Substitutions in an antibody Fv against riboflavin synthase

The target was riboflavin synthase, possibly a single domain of it: MFSGIVEGTGKARYSAGKLYVELPFEVKPGDSVAVNGACLTVVEFDGKTAVFDVGEETLKRTNLREARLVNLERALKLGDRLDGHIVTGHVDGTIRFITARRSGNTTWMAFEMPRERWGIAEKGSIALNGVSLTVARVEANRFWIQVIPYTLEVTNLGHLRPGDRVNYEIDVLARYVKRIMEAGV

The starting Fv, with its heavy chain (HC) and light chain (LC) each numbered sequentially: VH: QVHLQQSGAELLRPGTSVKMSCKASGYTFTDEDEGWTKQRPGHGLEWIGDIFALLDIVNYNEKFKGKATLTADKSSSTAYMQFSSLTSEDSAIYYCARYDDNVTGTEYDDYWGQGTSVTVSS VL: DIILTQDELSNPVTSGESVSISCRSSKSVYLRIFGDQLNWFLQRPGQSPQLLIYLASKRASGVSDRFSGSGSGTDFTLEISRVKAEDVGVYYCQQQALFPFTFGGGTKLEIK

The complexes were modelled, and every binding outcome drawn from them is a prediction, not a measurement.

1. The first trial changed HC aspartate 56 to serine and LC phenylalanine 34 to methionine. Asp56, in CDR-H2, had grazed target Arg137, while Phe34, in CDR-L1, rested on target Ala100. The variant was about level with the starting design, which remained the running best. Ser56 made no lasting contact. Met34 lay against target Phe97, Thr99 and Pro162 and formed a backbone hydrogen bond with Leu160, apparently trading one nonpolar seat for another.

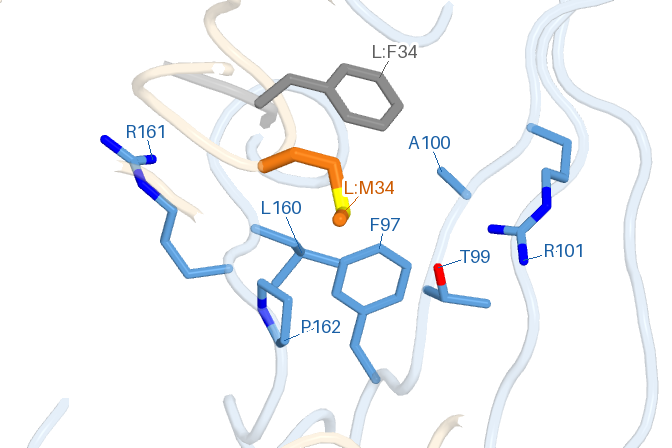
LC phenylalanine 34 to methionine near target Phe97, Thr99, Ala100, Leu160 and Pro162, with the old side chain gray, the new one orange and target residues blue. Throughout, dashed lines are the polar contacts of just the one model drawn; only those that persist from model to model count as bonds in the text.

2. HC valine 103 to leucine was paired with LC phenylalanine 99 to threonine. Val103 (CDR-H3) had hardly reached target Pro162, and Phe99 (CDR-L3) leaned on target Arg102. The pair was superior by the score and became the running best. Leu103 packed against target Phe97, Ala100 and Pro162, while Thr99 settled on the target's Gly104–Asn105 loop and hydrogen-bonded to Asn105. HC Asn59 also engaged target Ser103 and Gly104, though HC Asp31 lost its salt bridge to target Arg142. Longer nonpolar reach and a small polar residue beside a polar loop could each have helped.

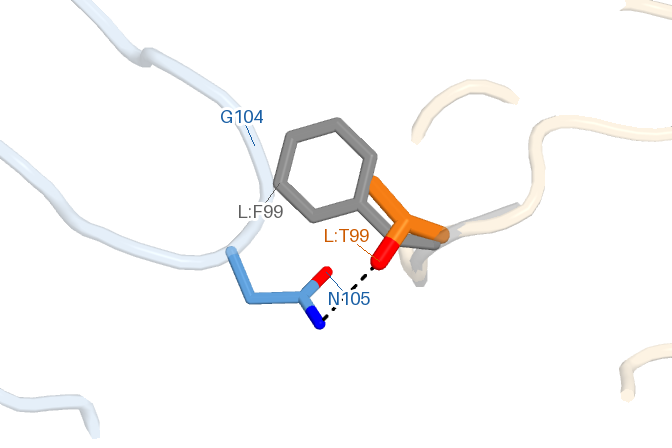
LC phenylalanine 99 to threonine beside target Gly104 and Asn105, with the old binder laid onto the new pose.

3. In CDR-H2, HC phenylalanine 52, which lay against target Arg101, was changed to tryptophan. This substitution proved superior to the running best and was carried forward. Trp52 kept Arg101 and also covered target Ser103, Trp108 and Trp144, while HC Ile57 gave up its contact with Ser103. The broader ring probably suited this patch of strands, since an indole can pack against both arginine and aromatic side chains.

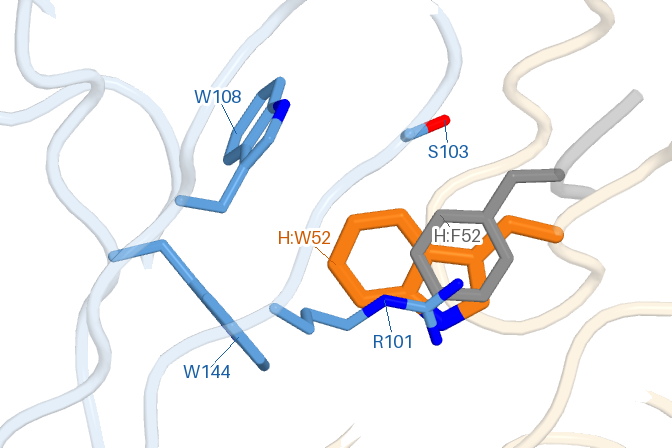
HC phenylalanine 52 to tryptophan among target Arg101, Ser103, Trp108 and Trp144.

4. HC aspartate 33 to asparagine altered a CDR-H1 residue that formed a salt bridge with target Arg101. The score did not separate the variant from the running best, and Asp33 stayed. Asn33 hydrogen-bonded to Arg101 and to the backbone of target Arg102, so a neutral amide of similar size seemed able to stand in for the charge.

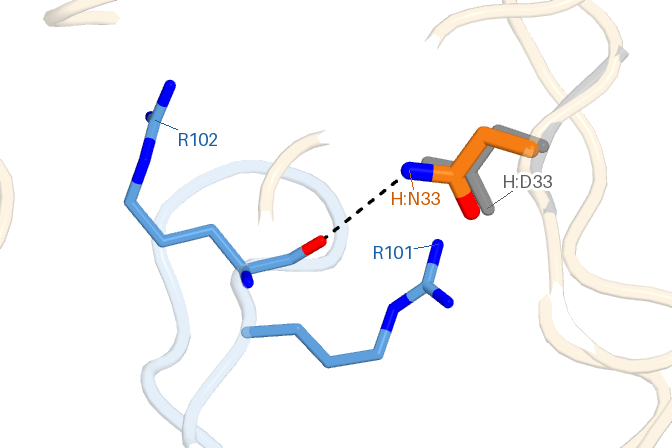
HC aspartate 33 to asparagine next to target Arg101 and Arg102.

5. This trial combined HC aspartate 33 to tryptophan with HC tryptophan 52 to histidine. Both old residues had met target Arg101, Asp33 through its salt bridge and Trp52 as part of the patch with Ser103, Trp108 and Trp144. The result was far inferior by the score and was discarded. No reliable binding arrangement emerged, so new contacts could not be read. Bulk at 33, a smaller ring at 52, or both may have disrupted the fit around Arg101.

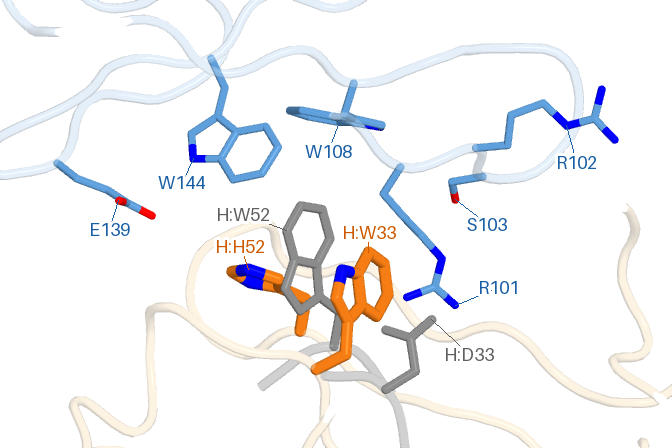
HC tryptophan 52 to histidine and HC aspartate 33 to tryptophan, shown with target Arg101, Arg102, Ser103, Trp108 and Trp144.

6. HC leucine 54 to glutamate came with HC aspartate 101 to glutamate. Leu54 (CDR-H2) had packed against target Glu139, and Asp101 (CDR-H3) against target Arg102. Superior by the score, this design became the running best. Yet Glu54 sat near the like charge of Glu139, and HC Glu101 only skimmed target Ala100, Arg101 and Arg102. HC Asp31 did recover its salt bridge to target Arg142, but the substituted residues' own contacts did not explain the gain.

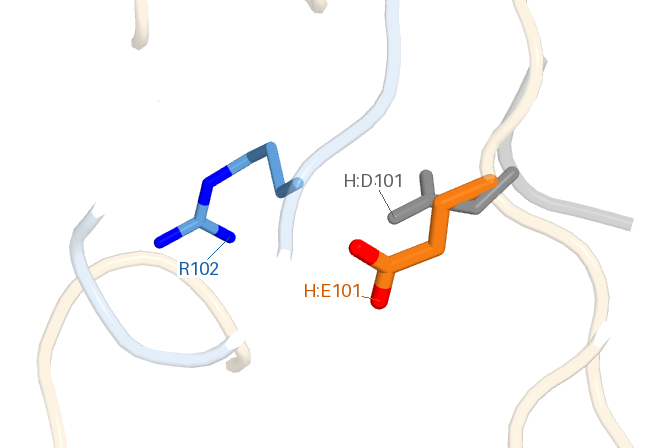
HC aspartate 101 to glutamate near target Arg102.

7. The substitutions were HC leucine 103 to valine and LC arginine 32 to lysine. Leu103 now packed on target Ala100 and shared a backbone hydrogen bond with it. Arg32, in CDR-L1, lay along helical target residues Glu153 and His159, hydrogen-bonding to His159 and the Leu152 backbone. The variant scored on a par with the running best and was not kept. Val103 preserved both Ala100 interactions, and Lys32 packed against target Leu152, Glu153 and Gly158 without the hydrogen bonds. Both positions appeared to tolerate conservative changes.

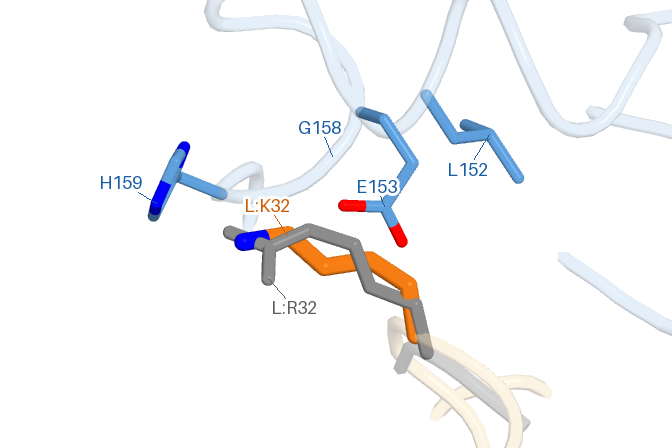
LC arginine 32 to lysine beside target Leu152, Glu153, Gly158 and His159.

8. HC aspartate 33 to glycine was tried with HC threonine 104 to leucine. Asp33 held the salt bridge to target Arg101, whereas Thr104 (CDR-H3) just brushed target Ile98 and Thr99. By the score the pair was far inferior, and it was dropped. Leu104 reached target Pro162, but Gly33 had no stable contact. HC Trp52 lost its packing on target Arg101 and Trp108, and HC Asp31 its bridge to target Arg142. Removing a polar partner of Arg101 plausibly unsettled this region, although Leu104 could have contributed.

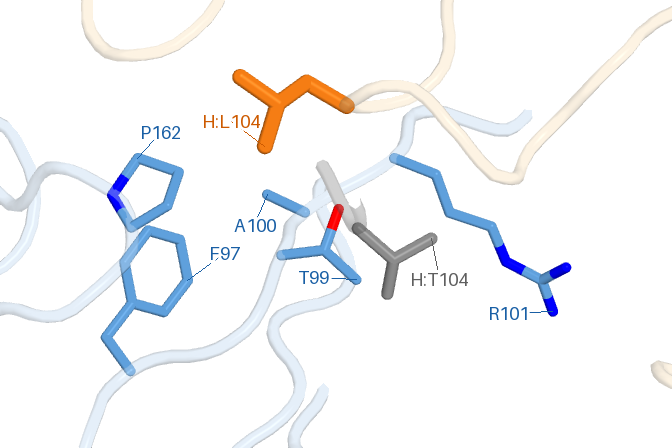
HC threonine 104 to leucine near target Phe97, Thr99, Ala100 and Pro162, with the old binder laid onto the new pose.

9. LC phenylalanine 101 to tyrosine added a hydroxyl to a CDR-L3 ring in light contact with target Arg102 and Gly104. The score was essentially unchanged, so Phe101 remained. Tyr101 hydrogen-bonded to the Gly104 backbone, a bond that may have done little more than replace one to water.

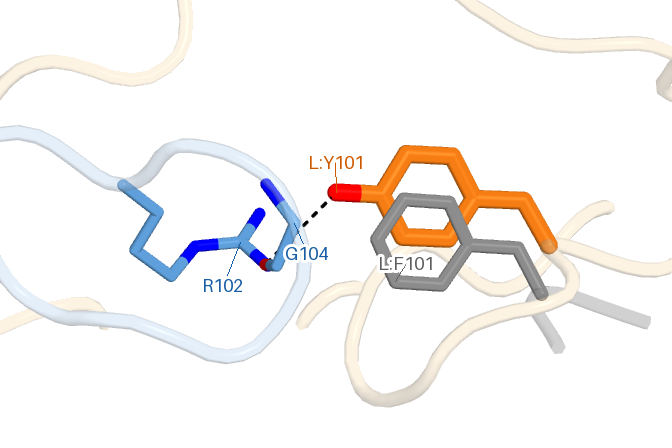
LC phenylalanine 101 to tyrosine near target Arg102 and Gly104.

10. LC arginine 32 to histidine accompanied LC leucine 98 to methionine. Arg32 had engaged target Leu152, Glu153 and His159, while Leu98 (CDR-L3) grazed target Arg102 and Asn105. This design tied with the running best and was set aside. His32 packed against Leu152 and Glu153, and Met98 scarcely met Asn105. As with lysine, the arginine's hydrogen bonds seemed dispensable.

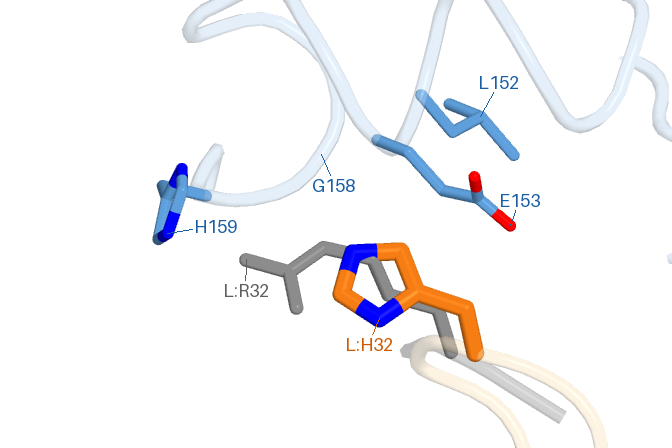
LC arginine 32 to histidine beside target Leu152, Glu153, Gly158 and His159.

11. HC threonine 104, in faint contact with target Ile98 and Thr99, was changed to glutamine. The outcome was comparable by the score, and the running best stood. Gln104 extended to target Arg161 and Pro162, but this packing, perhaps too peripheral, brought no predicted advantage.

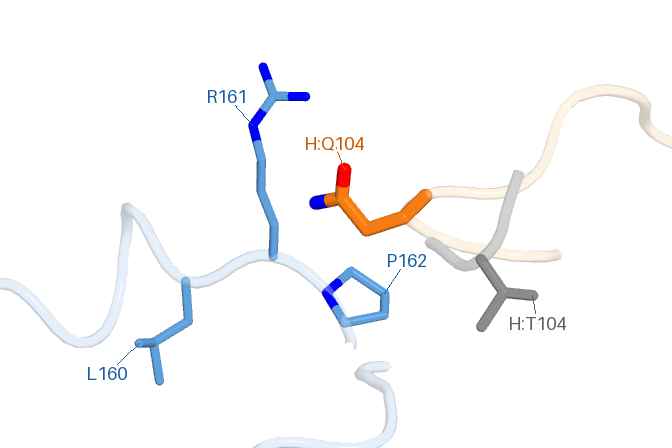
HC threonine 104 to glutamine near target Leu160, Arg161 and Pro162, with the old binder laid onto the new pose.

12. LC threonine 99 to tyrosine replaced the residue that sat on target Gly104 and Asn105 and hydrogen-bonded to the latter. The variant was inferior by the score, so Thr99 was retained. Tyr99 touched Gly104 but lost Asn105, and HC Asn59 exchanged packing on Gly104 for a hydrogen bond to its backbone. Together with the earlier phenylalanine, this suggested that a large ring fitted the loop less well than a short polar side chain.

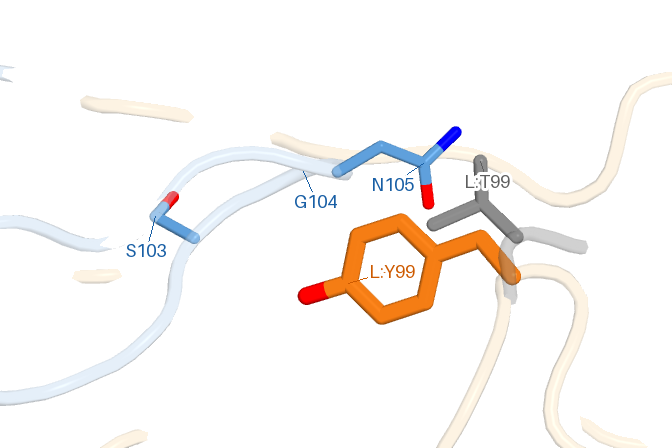
LC threonine 99 to tyrosine beside target Ser103, Gly104 and Asn105.

13. HC leucine 55 to valine was joined by HC leucine 103 to aspartate. Leu55 (CDR-H2) had packed against target Arg137 and Trp144, and Leu103 against target Ala100. The combination was inferior to the running best and went no further. Val55 kept only Arg137, Asp103 lost the backbone hydrogen bond and merely skirted target Thr99 and Ala100, and HC Trp52 parted from Trp144. Lost nonpolar packing at either site probably outweighed new salt bridges elsewhere, including HC Glu54 to target Arg137 and HC Glu101 to target Arg101.

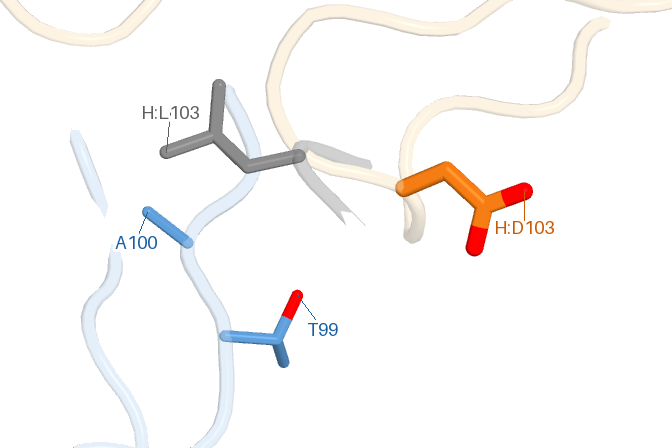
HC leucine 103 to aspartate near target Thr99 and Ala100.

14. HC tryptophan 52 to isoleucine was combined with LC arginine 32 to histidine. Trp52 had spanned target Arg101, Ser103, Trp108 and Trp144, and Arg32 had met target Leu152, Glu153 and His159. The score placed this design far below the running best, and it was not adopted. Ile52 reached only Ser103, while His32 packed on Leu152, Glu153 and Gly158. HC Glu54 gained salt bridges to target Arg101 and Arg142 without rescuing the result. Because His32 had been tolerated in trial 10, losing the indole was the likelier cause.

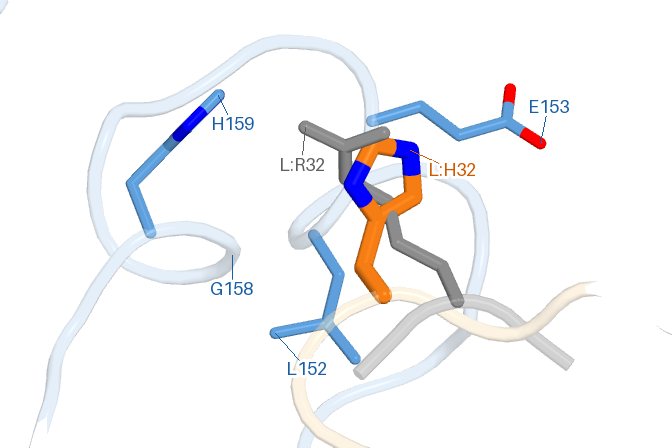
LC arginine 32 to histidine with target Leu152, Glu153, Gly158 and His159.

The overall best design came from trial 6 and carried HC Trp52, Glu54, Glu101 and Leu103 with LC Thr99. It was far superior to the start by the score, and its predicted interface was of moderate confidence.

Its sequence was: VH: QVHLQQSGAELLRPGTSVKMSCKASGYTFTDEDEGWTKQRPGHGLEWIGDIWAELDIVNYNEKFKGKATLTADKSSSTAYMQFSSLTSEDSAIYYCARYDENLTGTEYDDYWGQGTSVTVSS VL: DIILTQDELSNPVTSGESVSISCRSSKSVYLRIFGDQLNWFLQRPGQSPQLLIYLASKRASGVSDRFSGSGSGTDFTLEISRVKAEDVGVYYCQQQALTPFTFGGGTKLEIK

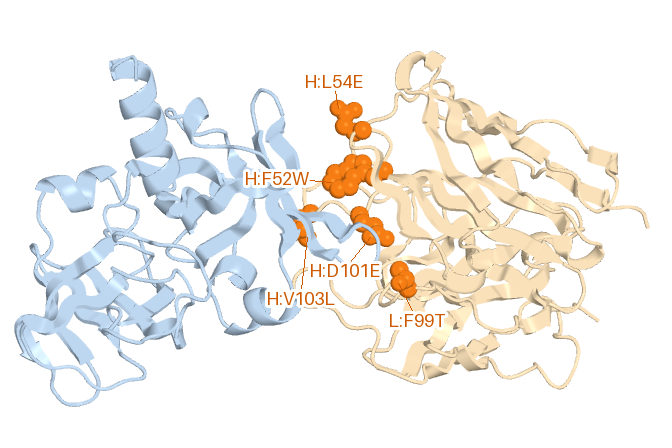
The whole final complex, with the target pale blue, the binder pale orange and side chains differing from the start as orange spheres.

The predictions favored an interface centered on target Arg101 and its neighboring strands. They preferred a broad aromatic ring at HC 52, covering target Arg101, Ser103, Trp108 and Trp144, and a compact polar partner for Arg101 at HC 33, either aspartate or asparagine. The best design also placed HC Leu55 against target Arg137 and Trp144 and a branched nonpolar residue at HC 103 against target Ala100, where valine served too. At LC 99, small, hydrogen-bonding threonine suited the target's Gly104–Asn105 loop. LC 32 was permissive, and the glutamates at HC 54 and 101 helped as a pair for unclear reasons.

The predictions disfavored tyrosine at LC 99 and, in paired substitutions, histidine or isoleucine at HC 52, glycine or tryptophan at HC 33, and valine at HC 55 with aspartate at HC 103. They gave no reason to trade the central packing for extra salt bridges.